The target was an RNA-binding protein from Mesorhizobium albiziae: MPFTKYSSIFTPDDLEILQKVFDKLCTERRLALKDGDQRERLALEVMDAFQNGFTDDVELWRLFSKRRTAIA

The starting binder was this nanobody, numbered sequentially along its chain: QVQLQESGGGLVQAGGSLRLSCAASGSDDTILLMGWYRQAPGKQRELVAHSLRDGRTNYADSVKGRFTISRDNAKNTVYLQMNSLKPEDTAVYYCNAIDLDDYPRLYLYWGQGTQVTVSS

Modelled complex:
Amino acid sequence: MPFTKYSSIFTPDDLEILQKVFDKLCTERRLALKDGDQRERLALEVMDAFQNGFTDDVELWRLFSKRRTAIA
Amino acid sequence: QVQLQESGGGLVQAGGSLRLSCAASGSDDTILLMGWYRQAPGKQRELVAHSLRDGRTNYADSVKGRFTISRDNAKNTVYLQMNSLKPEDTAVYYCNAIDLDDYPRLYLYWGQGTQVTVSS
Repeated sequence: MPFTKYSSIFTPDDLEILQKVFDKLCTERRLALKDGDQRERLALEVMDAFQNGFTDDVELWRLFSKRRTAIA
Repeated sequence: QVQLQESGGGLVQAGGSLRLSCAASGSDDTILLMGWYRQAPGKQRELVAHSLRDGRTNYADSVKGRFTISRDNAKNTVYLQMNSLKPEDTAVYYCNAIDLDDYPRLYLYWGQGTQVTVSS
């Protein structure tokens, strides 16, 4: 589901950015839906970074992507 | 469907204190993020503070040391204790929440806002 429209006072595509980055990271880390604890923890990290000003989707994704830190 | 209800706004003199509350209803789970934004007339909405389910908090620089966010996860309620209030804190304060429904979907919810007015 791409995003939830929400009435409002505040605009956003913020949720779309968060959802896009979260989905990409879950795919990279092979987190299945049953991996709820790991997905929840990742969502918390992504949301924390977003709220601290990392609102560009590429920049936000780069903060958490493990592709740069190779693990065999 | 989550609904957010703010309370605690009002008129207060500079140097005073207020405590805002925001209760979320309609969620089976503890909400991942609850936070507060504010919007003064003619300005864009800005972050005030947020609180994650795991206890992490973050504050705008303009309120650090004066405002404290806290949560009661059992009640899905977030609080904002606002001390040493200044006229520039005058704004409509909005509660928001982000929840991860069934782990694939993030949902963002906003309250309707509560007015805080700080007189000098």

All structures and binding effects described here were computed rather than measured, and they may be mistaken.

## Candidate 1: Leu106Ile/Leu108Asp

After Leu106Ile/Leu108Asp, predicted affinity was lower than for the starting nanobody, which remained the reference. In the binder's CDR3, Leu106 had rested against target Leu15 and Leu18, with a backbone hydrogen bond to Gln19, while Leu108 also touched Leu15. The variant could not be placed reliably on the target. A charged aspartate may have suited this hydrophobic patch poorly, although either mutation could have been responsible.

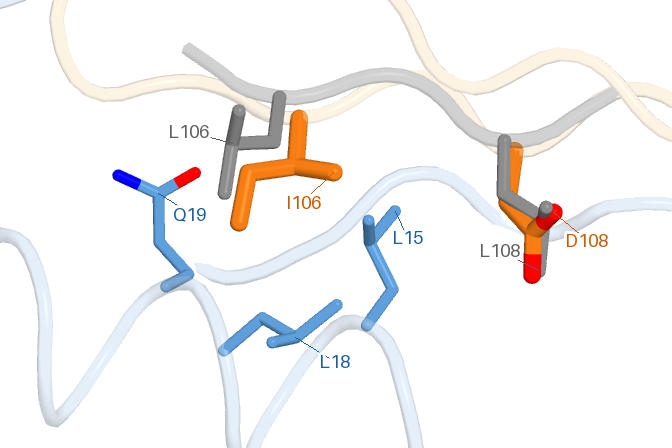
Leu106Ile/Leu108Asp overlaid on the reference pose near target Leu15, Leu18 and Gln19, with old side chains gray, new ones orange and target residues blue. Dashes in these pictures mark polar contacts in a single prediction; only those that persist from model to model count as bonds in the text.

## Candidate 2: Leu33Val

Applied to the reference, Leu33Val was predicted to be detrimental to binding. The binder's Leu33, in CDR1, had lain against target Met47. No dependable pose emerged, but valine is one carbon shorter and may have failed to reach the methionine.

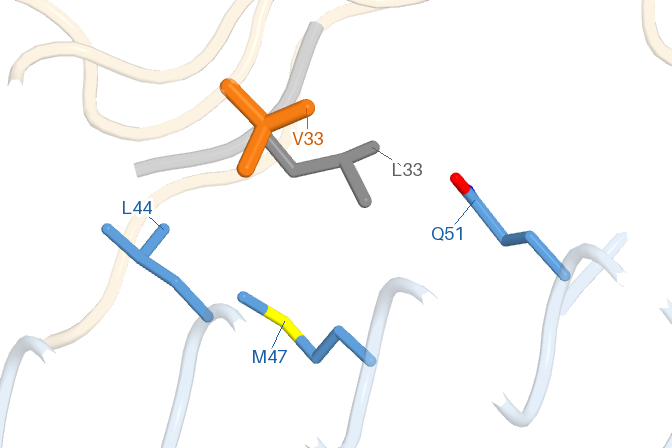
Leu33Val beside target Leu44, Met47 and Gln51.

## Candidate 3: Asp102Phe

Asp102Phe pushed predicted binding downward. Asp102, in CDR3, had only grazed the target's Leu33. A phenylalanine might seem a natural partner for that leucine, yet the modelled complex became uncertain, and so faint an original contact did not explain the loss.

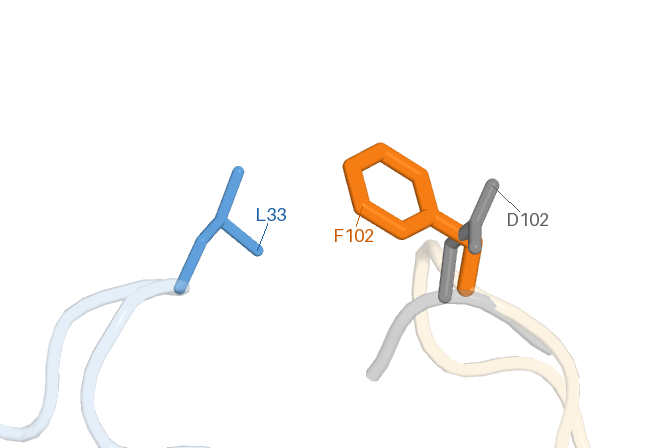
Asp102Phe beside the target's Leu33.

## Candidate 4: Arg53Tyr/Leu100Trp

With Arg53Tyr/Leu100Trp, the nanobody was predicted to bind far worse than the reference. Arg53 in CDR2 had formed a salt bridge with target Glu40, and Leu100 in CDR3 had sat against Phe22 and Glu40. The variant's placement was unresolved. Tyrosine could not supply the positive charge and tryptophan may have been too bulky, but their effects could not be separated.

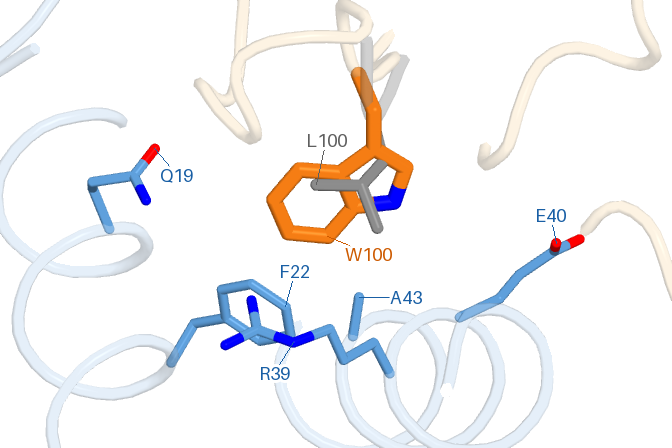
Leu100Trp overlaid on the reference pose among target Gln19, Phe22, Arg39, Glu40 and Ala43.

## Candidate 5: Leu32Ile/Tyr103Phe

For Leu32Ile/Tyr103Phe, computed binding deteriorated relative to the reference. Leu32 in CDR1 had covered target Glu40, Leu44 and Met47, whereas Tyr103 in CDR3 had just brushed the target's Leu33 and Arg39. Neither change was drastic, yet no trustworthy pose resulted. Isoleucine's branching near the backbone may have disturbed the fit, or tyrosine's hydroxyl may have mattered.

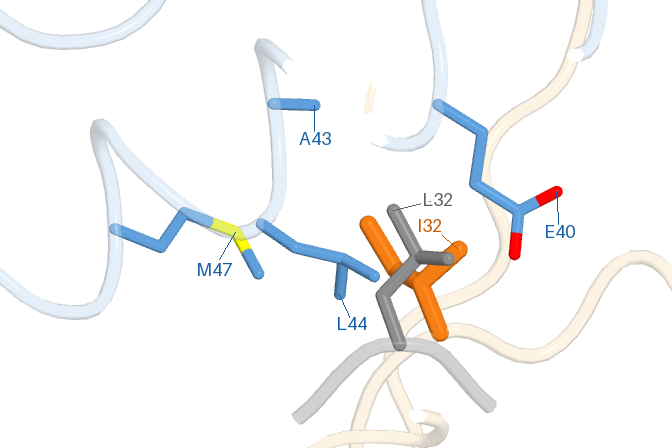
Leu32Ile beside target Glu40, Ala43, Leu44 and Met47.

## Candidate 6: Tyr107Gly

Against the target, the Tyr107Gly variant performed worse than the reference in the predictions. Tyr107 had made only marginal contact with target Leu15, and the variant had no well-defined pose. Replacing the ring with flexible glycine may have loosened CDR3 between the binder's contacting residues Leu106 and Leu108.

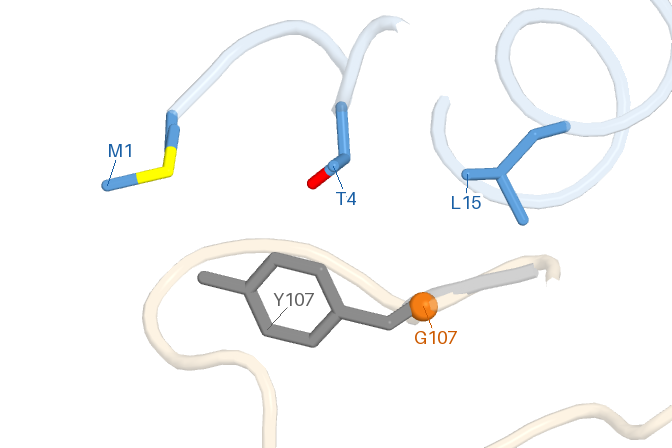
Tyr107Gly overlaid on the reference pose near target Met1, Thr4 and Leu15.

## Candidate 7: Ile98Val

After Ile98Val, the expected affinity was lower. Ile98, near the start of CDR3, had leaned on target Met47. Valine keeps the branching but loses a carbon, which may have weakened that hydrophobic contact, although the new pose was too uncertain to tell.

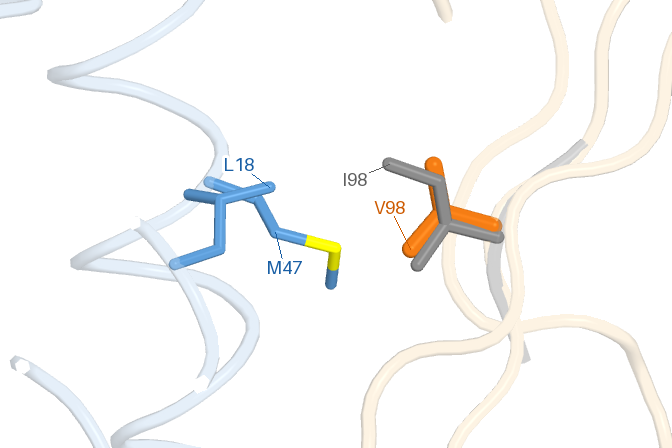
Ile98Val overlaid on the reference pose near target Leu18 and Met47.

## Candidate 8: Leu106Thr

Applied to this binder, Leu106Thr was predicted to harm binding and gave no reliable pose. Threonine is smaller and more polar than leucine, so it probably offered less to the hydrophobic target residues Leu15 and Leu18.

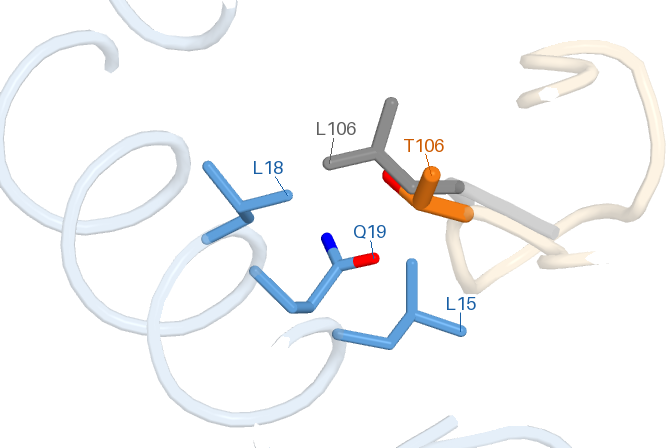
Leu106Thr overlaid on the reference pose near target Leu15, Leu18 and Gln19.

## Candidate 9: Arg56Ser

Arg56Ser moved modelled binding downward. Arg56, in CDR2, had formed a salt bridge with target Glu45. The variant could not be positioned with confidence, and a short, neutral serine presumably gave up that attraction without offering anything in return.

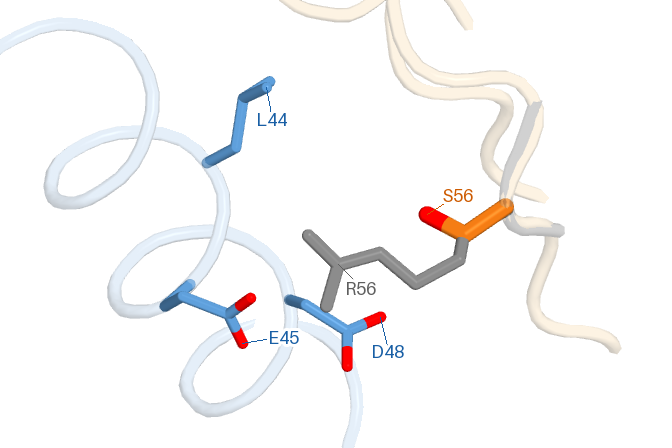
Arg56Ser overlaid on the reference pose near target Leu44, Glu45 and Asp48.

## Candidate 10: Arg56Glu

Compared with the reference, Arg56Glu was expected to bind worse. It reversed the charge that had paired with target Glu45, and the pose was again uncertain. Repulsion from Glu45 and the target's nearby Asp48 was a plausible cause.

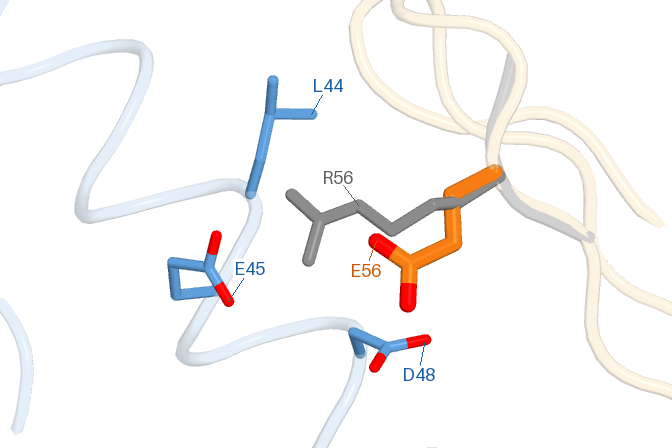
Arg56Glu overlaid on the reference pose near target Leu44, Glu45 and Asp48.

## Candidate 11: Pro104Gly

For Pro104Gly, predicted binding improved, and this variant became the reference. Both proline and glycine at this CDR3 position made a backbone hydrogen bond to target Gln19, so the residue's own contacts did not explain the gain. Proline restricts the backbone, and glycine may have let the loop settle more comfortably.

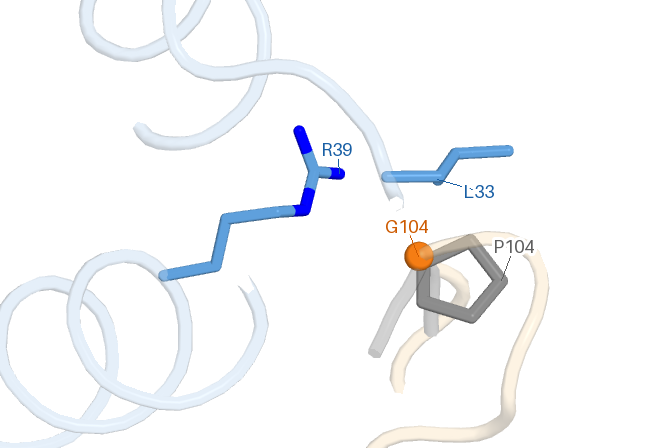
Pro104Gly beside the target's Leu33 and Arg39.

## Candidate 12: Ile98Arg/Leu106Ala

The Ile98Arg/Leu106Ala variant performed far worse than the reference in the calculations. Ile98 by now touched target Phe10 and Leu15 as well as Met47, and Leu106 still met Leu15 and Leu18. No credible pose was found. Putting a charge into this hydrophobic cluster and trimming a leucine from it could each have contributed.

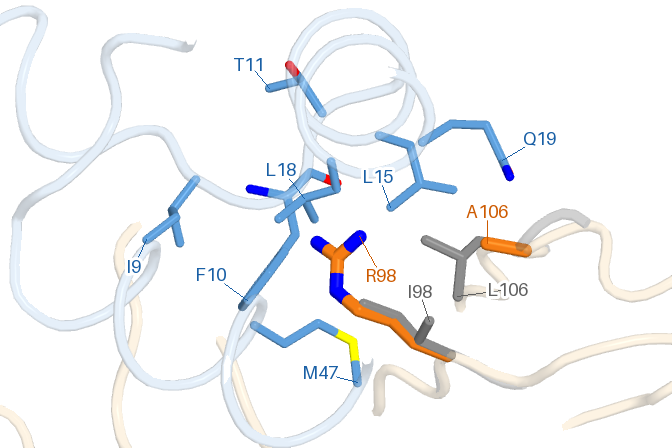
Ile98Arg/Leu106Ala overlaid on the reference pose near target Ile9, Phe10, Thr11, Leu15, Leu18, Gln19 and Met47.

## Candidate 13: Arg56Pro/Leu100Met

After Arg56Pro/Leu100Met, predicted affinity was higher, and both mutations joined Gly104 in the new reference. Position 56 exchanged its salt bridge with target Glu45 for proline's contact with Asp48. Met100 kept leucine's contact with target Phe22 but not with Glu40. Elsewhere in CDR2, His50 stopped resting on target Gln51 and met Phe10, while Leu52 reached Met47.

The salt bridge was therefore dispensable in this combination. Proline may have reshaped CDR2 as serine and glutamate could not, or flexible methionine may have fitted better, but neither mutation was tested alone.

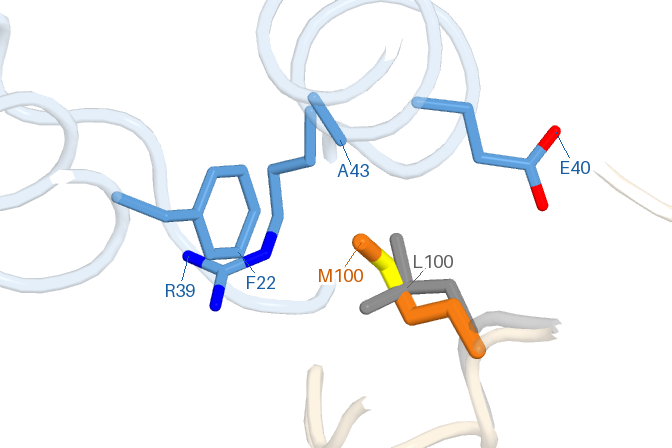
Leu100Met among target Phe22, Arg39, Glu40 and Ala43.

## Candidate 14: Ile98Leu/Tyr103Trp

Applied to the new reference, Ile98Leu/Tyr103Trp was predicted to be highly detrimental, leaving no convincing pose. Ile98 had nestled among target Phe10, Leu15 and Met47, while Tyr103 had skimmed the target's Leu33 and Arg39. Leucine has isoleucine's size but a different shape and may have fitted poorly, although the larger ring at 103 could equally have been at fault.

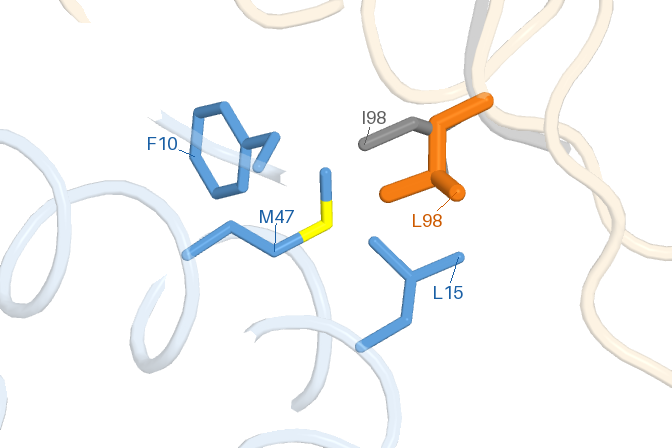
Ile98Leu overlaid on the reference pose near target Phe10, Leu15 and Met47.

## Candidate 15: Leu33Trp

Leu33Trp sent computed binding downward. The tryptophan touched target Phe10 and Met47, just as the binder's Leu33 did in the reference, but binder His50 lost its contact with Phe10. The large ring apparently disturbed a neighbor without finding new partners. Together with the valine result, this suggested that leucine was about the size this site preferred.

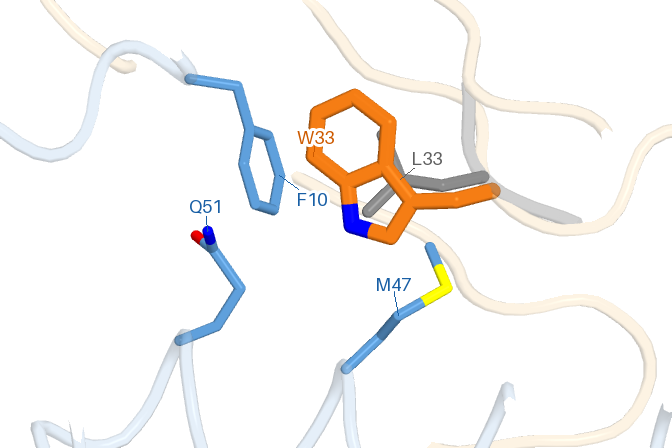
Leu33Trp beside target Phe10, Met47 and Gln51.

## Candidate 16: Gly104Pro/Arg105Phe

With Gly104Pro/Arg105Phe, the nanobody was expected to bind far worse than the reference. Gly104 had hydrogen-bonded to target Gln19 through its backbone, and Arg105 had lightly touched the same residue. The variant's pose was indeterminate. Restoring proline undid an earlier favorable mutation, which probably contributed, but the share due to phenylalanine was unknown.

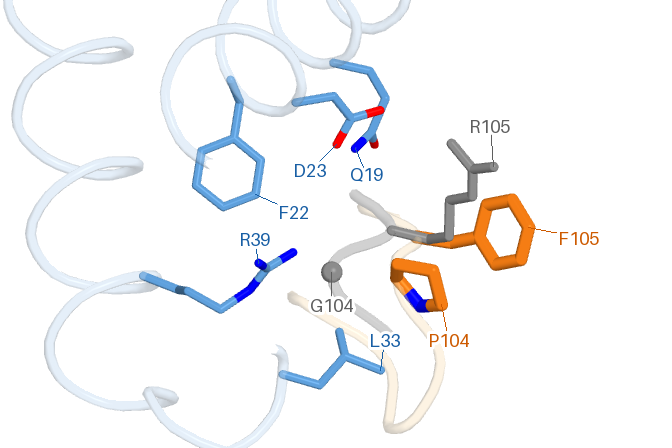
Gly104Pro/Arg105Phe overlaid on the reference pose near target Gln19, Phe22, Asp23, Leu33 and Arg39.

## Candidate 17: Leu106Phe

For Leu106Phe, modelled binding improved, and the mutation was carried into the reference. Phenylalanine retained the contacts with target Leu15 and Leu18 and the backbone hydrogen bond to Gln19, and it also pressed against Gln19, Phe22 and Ala43. Binder Met100 gained contact with target Glu40 as binder Leu32 lost it, and Tyr103 settled against the target's Leu33.

The ring seemed to fill a hydrophobic space between helical residues that leucine had only partly occupied. This fitted the losses with the smaller threonine and, in double mutants, isoleucine and alanine.

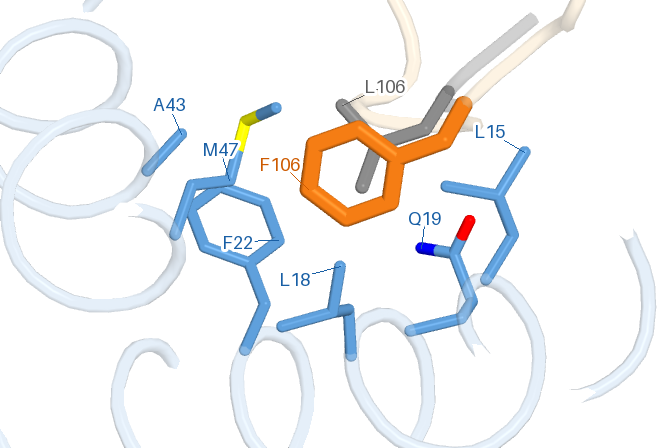
Leu106Phe among target Leu15, Leu18, Gln19, Phe22, Ala43 and Met47.

## Candidate 18: Thr30Pro

Against the target, the Thr30Pro variant was predicted to perform worse than the reference. Neither residue at this CDR1 position held a lasting target contact. However, framework Tyr37 lost its contact with target Ser8 and its hydrogen bond to the Ile9 backbone, and framework Leu47 lost its backbone hydrogen bond with target Ser7. Proline may have altered CDR1 enough to shift how the whole nanobody sat.

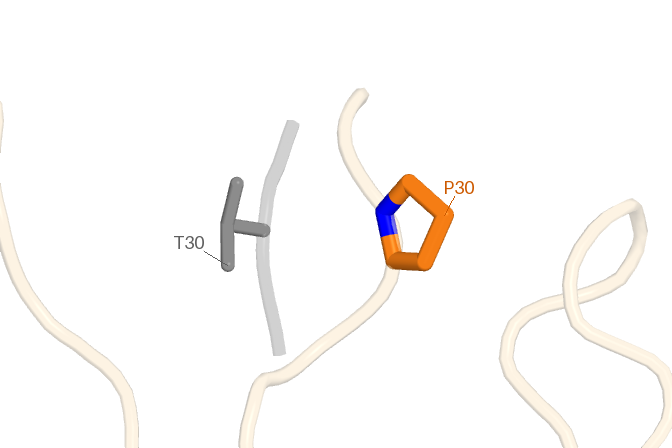
Thr30Pro, with the previous binder overlaid on the new pose and no target residue close enough to draw.

## What the predictions favored

The best design overall was candidate 17, carrying Arg56Pro/Leu100Met/Pro104Gly/Leu106Phe. It had a confidently modelled interface and was predicted to bind far better than the starting nanobody.

Its sequence was: QVQLQESGGGLVQAGGSLRLSCAASGSDDTILLMGWYRQAPGKQRELVAHSLRDGPTNYADSVKGRFTISRDNAKNTVYLQMNSLKPEDTAVYYCNAIDMDDYGRFYLYWGQGTQVTVSS

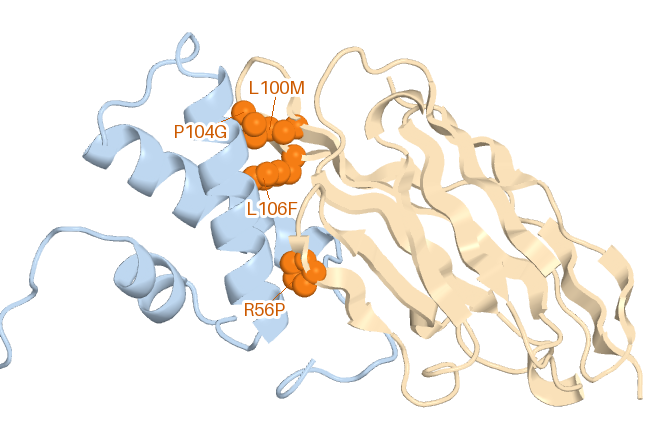
The final complex, with the target pale blue, the binder pale orange and side chains that differ from the start shown as orange spheres.

The predictions favored closely fitted hydrophobic side chains at the center of the interface. Binder Phe106 supplied an aromatic ring among target Leu15, Leu18, Phe22 and Ala43, with Met100 also against Phe22. Around target Met47, medium-sized aliphatic residues were preferred: Ile98 and the binder's Leu33 also reached Phe10, while Leu32 and Leu52 also reached Leu44. Flexible Gly104 was favored over proline in CDR3, whereas Pro56, against target Asp48, was favored in combination with Met100.

Polar contacts surrounded this center. Binder Arg53 paired with target Glu40, His50 and Asn58 hydrogen-bonded to Gln51, and the backbone at binder positions 104 and 106 held Gln19. Framework Tyr37 and Leu47 engaged the target's loop from Ser7 to Ile9.

The predictions argued against shrinking binder positions 33, 98 or 106, enlarging 33 to tryptophan, placing serine or glutamate at 56 and, less conclusively, adding charge to the hydrophobic center. They also favored keeping Thr30, Asp102 and Tyr107 over the replacements tried, even though these residues had little or no contact with the target.